# Design review: an antibody Fv against a Micromonospora anti-sigma factor antagonist

The target was an anti-sigma factor antagonist from Micromonospora, possibly a single domain of the full protein.

Target sequence: MREREERFHVETSVSDDAVCVRAVGVVDIATVAAFRAALWAAPARPELRVDLSGVRVLSAAGVRTLVAARLWVRAQGGELVLVDPPPVVERVLRATGLRRVMPVVAGAAPERLLAAV

Starting Fv: VH: DVQLQESGPSLVKPSQTLSLTCSVTGDVDESFSVSWIRKFPGNRLEYMGYVFIEDLKHYNPSLKSRISITRDTSKNQYYLDLNSVTTEDTATYYCANVAGDYWGQGTLVTVSA VL: DIVLTQSPATLSVTPGNSVSLSCRASQSILSNLHWYQQKSHESPRLLIKYASTLESGIPSRFSGSGSGTDFTLSINSVETEDFGMYFCQQTQQDPRTFGGGTKLEIK

The two are predicted to dock like this:
């Protein structure tokens, strides 16, 4: 069993007009409860950014959680935006049709302060 | 193009359960859901709670176990039950979508012996 | 619970003049503050969301400002249809709460 204690974790950051929830690892039946809890605990903002750059697996349970989170954010008058889905996740988003209804953006890098090179 | 309408009794006796229905008409999608708000005599507004999918809901702690908010999405109806009412529950009751841009007309409920 | 304190309780104004209504939160709510109007015998009407975003269909004489704990609703050149109650609401944390309201009335 590779890295069994670190299958999934989430990081949340909050600003005046956005919340960013960054998911890292495997999103499957065993871990989706933590993913859902983080999305539901995110305070209301005009935008909920879900950063998928660290996701290695996005199962059907993870997809359903994203759909439900989008519905809740929209019920509050906001918008859910996906950030940096890796290729494996991008394929899942396209196969499920979610790419057509969920905006996808490249991550801003304010935490990394990328130097111009 | 979305309308909300509260219905139910206008008079309820103390210790009974106040039951109201919010009927929603018009084009709504899966993200539409309802909250309940009441306005007391003297113009004080209280947010009672909301219900949504996957057991996502919140009840104002001031109402605790007395409140239940449920829905029937096949009928586009949302229900408020408030148990063990007292005269202090006399208010105009509104349903509104969670975002707050659609409101019903409100219905006055008087709790009196 | 987050307490919202609105002031003044009543504001008398001659149509054509401009006014500002205050809402103060007991702790920071960032920009999660919304403004509603309620005229006599009507339901609340959303005017401003997220402190400063004008709701669709609301006249541009309404504007909102502030963040953190201090918020202002401004009405530039008050019209006769603007008289009524104004409430602020926070959605930073549950339970969501409303202010006590400001009554805008004709002088």
């Amino acid at each position: 069993m590779r890295e069994r204690e670190e299958r999934f974790h989430v990081e949340t950051s909050v600003s005046d007009d956005a919340v960013c929830v960054r998911a890292v690892g495997v999103v499957d039946i065993a871990t989706v409860a933590a993913f859902r809890a983080a999305l539901w605990a995110a305070p209301a903002r005009p935008e909920l950014r879900v950063d998928l750059s660290g996701v290695r697996v996005l199962s059907a349970a993870g997809v359903r959680t994203l759909v439900a989170a989008r519905l809740w954010v929209r019920a509050q008058g906001g918008e859910l935006v996906l950030v940096d889905p890796p290729p494996v996740v991008e394929r899942v988003l396209r196969a499920t049709g979610l790419r057509r209804v969920m905006p996808v953006v490249a991550g801003a890098a304010p935490e990394r302060l990328l130097a111009a090179v | 193009d979305v309308q909300l309408q509260e219905s139910g009794p206008s008079l309820v006796k103390p210790s009974q359960t106040l039951s109201l229905t919010c009927s929603v008409t018009g084009d709504v999608d899966e993200s539409f859901s309802v909250s309940w708000i009441r306005k007391f005599p003297g113009n004080r507004l209280e947010y009672m709670g909301y219900v949504f999918i996957e057991d996502l809901k919140h009840y104002n702690p001031s109402l605790k176990s007395r409140i239940s908010i449920t829905r029937d999405t096949s009928k586009n109806q949302y229900y408020l039950d408030l148990n063990s009412v007292t005269t202090e529950d006399t208010a105009t009751y509104y349903c509104a979508n969670v975002a707050g841009d659609y409101w019903g007309q409100g219905t006055l409920v008087t709790v009196s012996a | 619970d987050i307490v919202l304190t609105q002031s003044p309780a009543t504001l008398s104004v001659t149509p054509g003049n401009s006014v500002s209504l205050s809402c103060r939160a007991s702790q920071s709510i960032l920009s999660n503050l919304h403004w509603y109007q309620q005229k006599s015998h009507e339901s609340p009407r959303l005017l401003i969301k997220y402190a400063s975003t004008l709701e669709s269909g609301i006249p541009s004489r309404f504007s909102g400002s502030g963040s953190g704990t201090d918020f202002t609703l401004s009405i530039n050149s008050v019209e006769t249809e603007d008289f009524g109650m104004y409430f602020c609401q926070q959605t930073q944390q549950d339970p969501r709460t409303f202010g006590g309201g400001t009554k805008l009335e004709i002088k």

The site was a mostly helical surface carrying target R36, W40, R64, A68, L71, W72, R74, A75 and Q76, bordered by the loop containing P43, A44 and R45. Numbering is sequential along each chain and follows no antibody scheme.

All structures, and all judgments of a change's effect on binding, were computed rather than measured. Each variant was built from and compared with the best design so far, called the parent.

## The loop edge and the helical face

The first variant combined light-chain S31L and Y50R. The serine had only grazed target D16, while the tyrosine had rested against target R45 and P46 and hydrogen-bonded to the Q76 backbone. Per the model, the pair probably impaired recognition of the target severely. No reliable pose emerged. An arginine beside target R45 may have been repelled, but the effects of the two changes could not be separated.

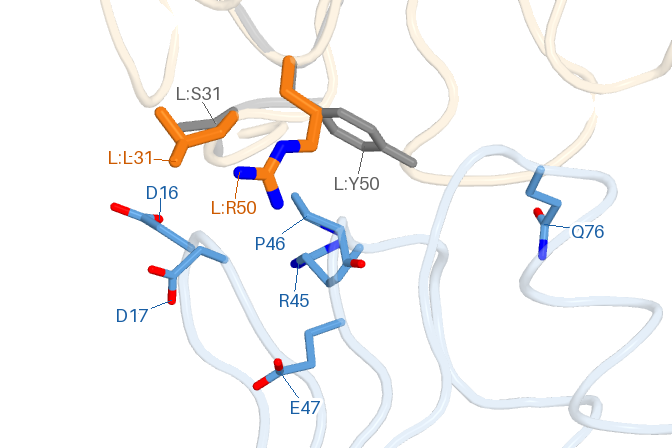
Light-chain S31L and Y50R are overlaid on the parent's pose near target D16, R45, P46 and Q76, with old side chains gray, new ones orange and target residues blue. In every panel, a dashed line is a polar contact in that particular model; the description keeps to bonds found in a majority of the models.

Heavy-chain S33V replaced a CDR-H1 serine that had no consistent target contact. The computed verdict was improved binding, and this variant became the parent. The valine lay against target W72 and A75, suggesting that its small, branched side chain filled a hydrophobic gap. Heavy-chain D55 also gained a salt bridge to target R36, while heavy-chain F52 and V98 lost touch with target A75, and heavy-chain I53 with target A68.

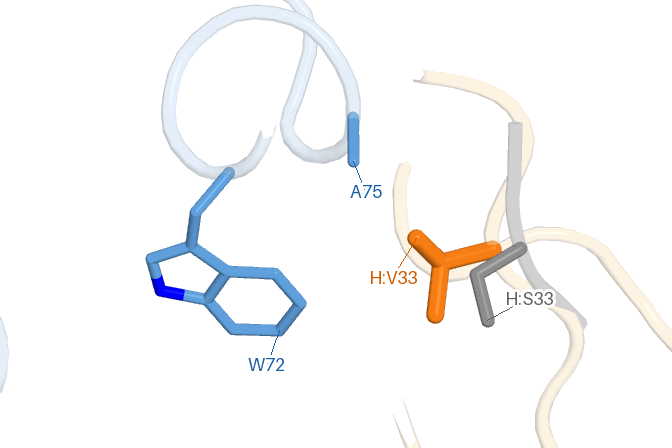
Heavy-chain S33V is shown with target W72 and A75.

Heavy-chain V33M then lengthened the side chain facing target W72 and A75. Following this change, predicted binding was sharply reduced. Methionine reached the same residues, so the contacts alone did not explain the loss. A longer, more flexible chain may have fitted the space poorly.

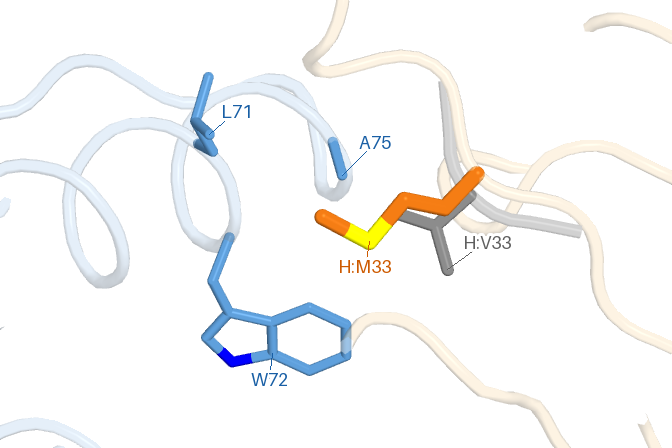
Heavy-chain V33M is shown beside target L71, W72 and A75.

Heavy-chain V33W put a large aromatic group in place of the same valine, next to target W72 and A75. The substitution greatly reduced modelled affinity, and the complex could not be placed with confidence. Together with the methionine result, this suggested limited room, and valine was retained.

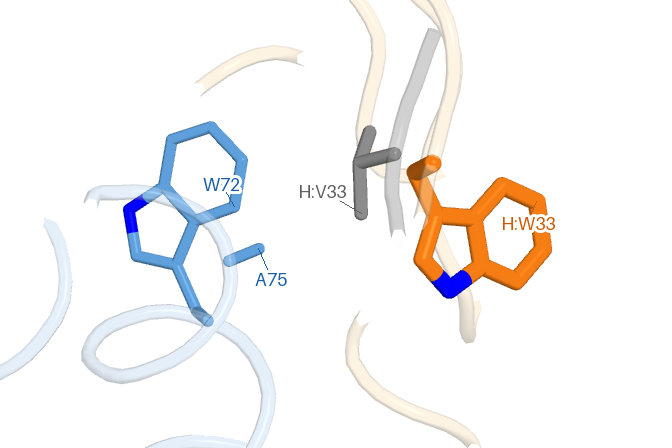
Heavy-chain V33W is drawn with target W72 and A75.

## Around target R45, W72 and Q76

Light-chain N32L and T91F were tried together. The CDR-L1 asparagine had hydrogen-bonded to target R45, and the CDR-L3 threonine had just brushed target A44. So changed, the Fv was expected to bind less strongly. The leucine leaned on target R45, the phenylalanine met target A44, and heavy-chain I53 reached target W40. Nonpolar contact perhaps failed to repay the lost hydrogen bond, although neither change was tested alone.

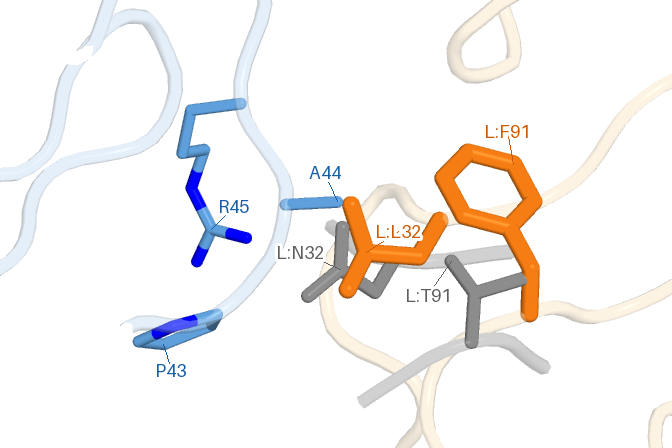
Light-chain N32L and T91F appear with target P43, A44 and R45.

Another variant paired heavy-chain V98H with light-chain R96Q. The CDR-H3 valine had touched target W72, and the CDR-L3 arginine had hydrogen-bonded to target Q76. According to the model, recognition was probably much impaired. No dependable pose was found, and the cause could have been the bulkier, more polar histidine, the missing arginine or both.

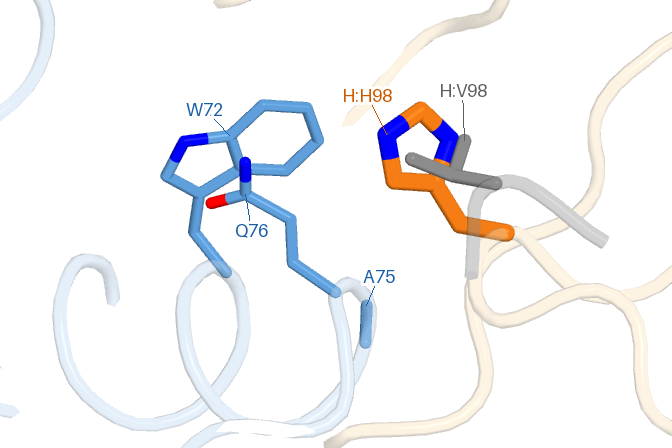
Heavy-chain V98H is shown with target W72, A75 and Q76.

Heavy-chain V28T and V33S changed two CDR-H1 valines, the first without a stable target contact and the second lying against target W72 and A75. The predicted verdict was reduced binding. Neither new residue engaged the target, and the salt bridge from heavy-chain D55 to target R36 disappeared. Neighbouring residues resumed their original contacts with target A68 and A75. Because this mirrored heavy-chain S33V, the return to serine was the likelier cause.

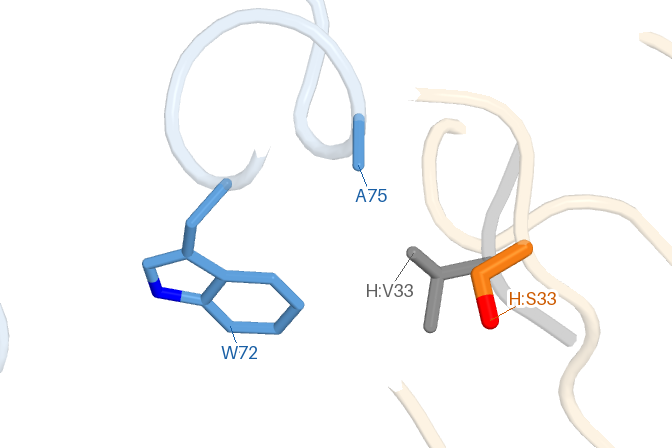
Heavy-chain V33S appears beside target W72 and A75.

Light-chain R96L changed only the arginine that hydrogen-bonded to target Q76. Following this change, computed binding fell steeply, and no trustworthy pose remained. Leucine is shorter and has no side-chain hydrogen-bond donor, so the loss of that polar link was a plausible explanation.

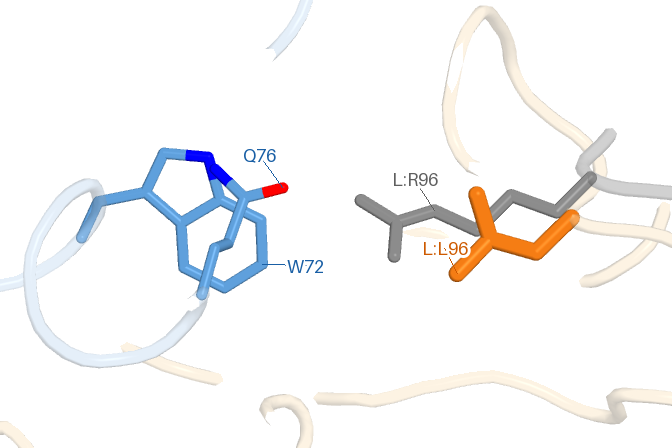
Light-chain R96L is drawn with target W72 and Q76.

## The target tryptophans and the polar rim

Heavy-chain L56N replaced a CDR-H2 leucine that sat against target W40 and W72. The substitution enhanced predicted affinity and was carried forward alongside heavy-chain S33V. Asparagine kept both tryptophan contacts. Target W40 also gained contact with heavy-chain I53 and a hydrogen bond with heavy-chain D55, while light-chain Q92 hydrogen-bonded to target R45. The benefit may have been indirect, with a compact polar residue letting its neighbours settle differently.

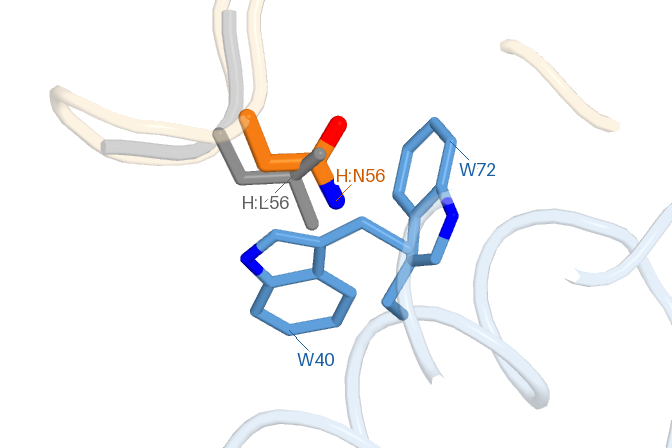
Heavy-chain L56N is shown with target W40 and W72.

Light-chain N32Y altered an asparagine that, in this parent, hydrogen-bonded to the backbone of target A44. With this change, the Fv was predicted to bind far less strongly, and its placement became uncertain. Tyrosine was probably too large to reproduce the amide's close approach. The earlier leucine variant was also consistent with a preference for a small hydrogen-bonding residue here.

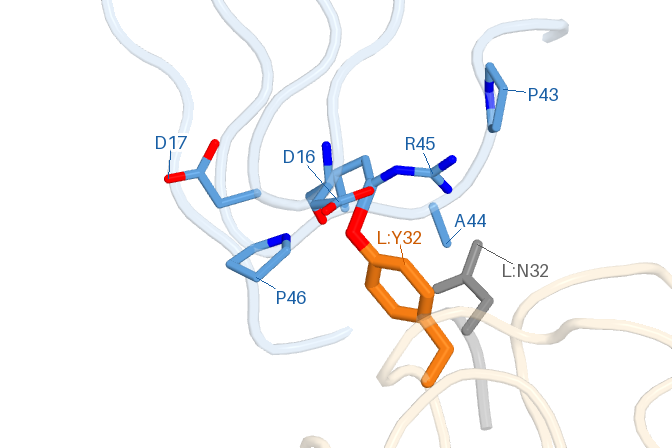
Light-chain N32Y appears with target D16, D17 and P43 through P46.

Heavy-chain Y50L removed a CDR-H2 aromatic ring that lay against target W72. Per the model, it probably weakened recognition greatly. Leucine still touched target W72, but heavy-chain V33 no longer did. Heavy-chain I53 shifted from target W40 to A68, and heavy-chain D55 lost its salt bridge to target R36. The tyrosine may therefore have organized the surrounding contacts.

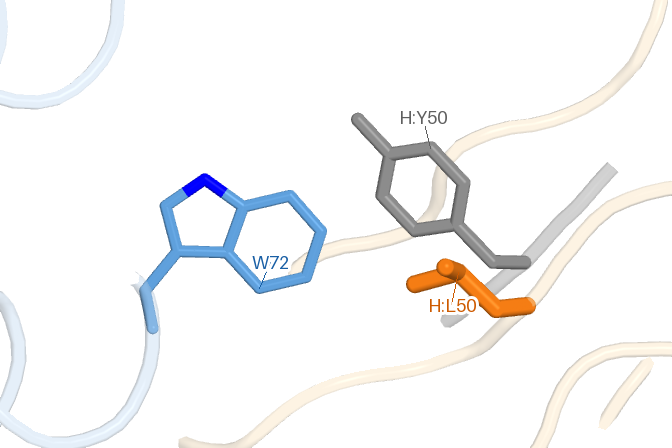
Heavy-chain Y50L is drawn beside target W72.

Light-chain S31E replaced the CDR-L1 serine at the very edge of target D16. The modelled verdict was much weaker binding. The glutamate brought its negative charge close to that aspartate, making repulsion the likely reason. Light-chain Q92 also lost its hydrogen bond to target R45, and heavy-chain V98 its contact with target Q76.

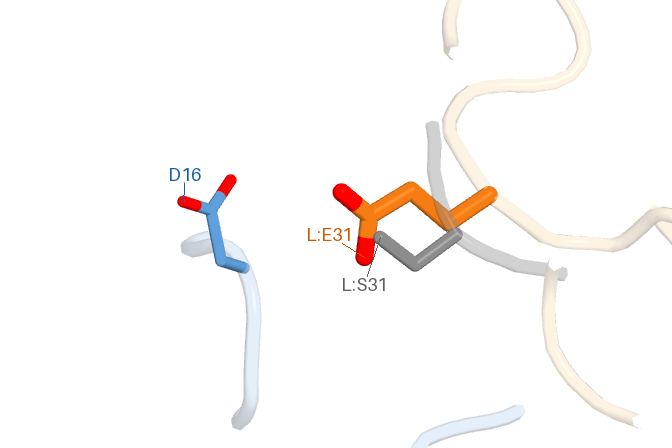
Light-chain S31E is shown with target D16.

Light-chain Y50E and D94N came together. The CDR-L2 tyrosine had contacted target R45, P46 and the Q76 backbone, whereas the CDR-L3 aspartate had no lasting target contact. Following these changes, predicted binding was enhanced, and both entered the parent.

The glutamate formed a salt bridge with target R45, while the asparagine stayed uninvolved. Heavy-chain S31 gained a hydrogen bond to the target L71 backbone, although heavy-chain I53 and D55 lost their contacts with target W40. Charge pairing was a reasonable explanation and fitted the earlier variant containing light-chain Y50R, but neither change could be credited alone.

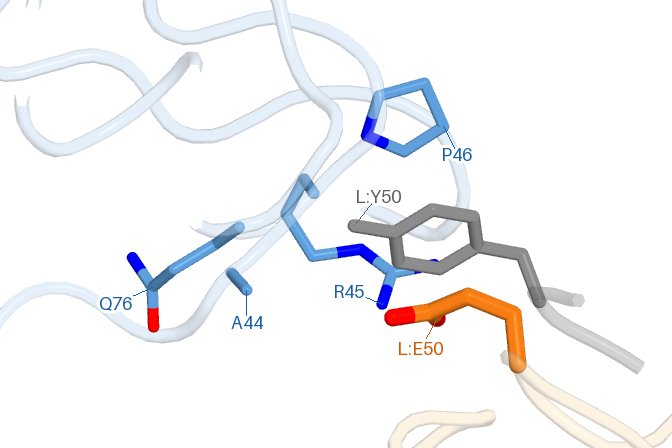
Light-chain Y50E appears with target A44, R45, P46 and Q76.

## The CDR-H2 flank and target Q76

Heavy-chain H58F changed a histidine that did not regularly meet the target. The substitution was roughly neutral for predicted affinity, and the parent was kept. Phenylalanine made no steady contact either, which probably explained the indifference.

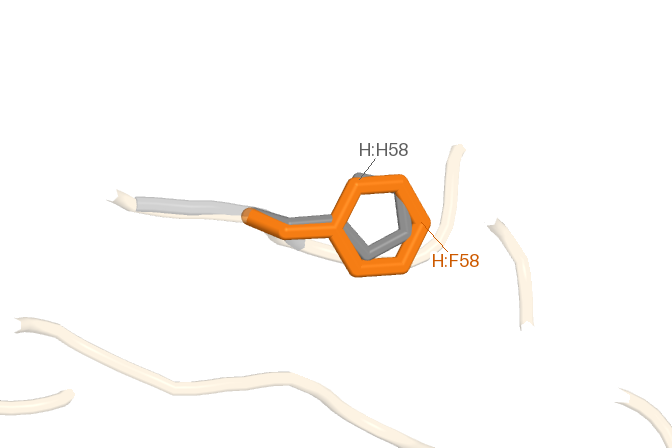
Heavy-chain H58F is shown with no target residue near enough to draw.

Light-chain R96M exchanged the hydrogen-bond partner of target Q76 for a long, uncharged side chain. Changed this way, the Fv was expected to bind much less strongly. Methionine found no stable target contact, and heavy-chain S31 lost its hydrogen bond to the target L71 backbone. Alongside the leucine and glutamine variants, this suggested that the position needed both arginine's reach and its charged, hydrogen-bonding tip.

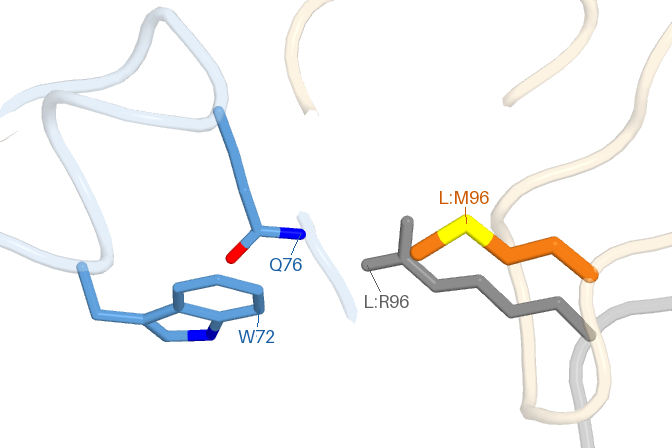
Light-chain R96M is drawn with target W72 and Q76.

## The interface as a whole

The best design carried heavy-chain S33V and L56N with light-chain Y50E and D94N. It was predicted to bind far better than the starting Fv, and its interface was modelled with confidence.

Final Fv: VH: DVQLQESGPSLVKPSQTLSLTCSVTGDVDESFVVSWIRKFPGNRLEYMGYVFIEDNKHYNPSLKSRISITRDTSKNQYYLDLNSVTTEDTATYYCANVAGDYWGQGTLVTVSA VL: DIVLTQSPATLSVTPGNSVSLSCRASQSILSNLHWYQQKSHESPRLLIKEASTLESGIPSRFSGSGSGTDFTLSINSVETEDFGMYFCQQTQQNPRTFGGGTKLEIK

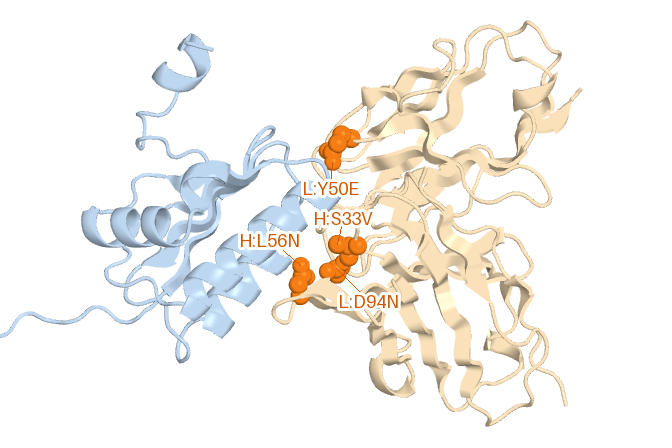
The final complex is shown with the target pale blue, the Fv pale orange and the side chains that differ from the start as orange spheres.

The predictions favored a closely fitted hydrophobic centre over target L71, W72 and A75. On the heavy chain, this meant a small, branched valine at 33 and an aromatic tyrosine at 50, supported by F52 and V98, with asparagine preferred to leucine at 56.

Around that centre, they favored complementary polar groups. Heavy-chain E54 paired with target R36 and R64, heavy-chain D55 with target R36, and light-chain E50 with target R45, though none of these acids was tested alone. Light-chain N32 offered a short amide to the target A44 backbone, and light-chain R96 a long donor to target Q76.

The changes to avoid, on these predictions, were serine or bulky residues at heavy-chain 33, leucine for the ring at heavy-chain 50, an acid at light-chain 31 beside target D16, large or nonpolar residues at light-chain 32, and replacement of light-chain R96.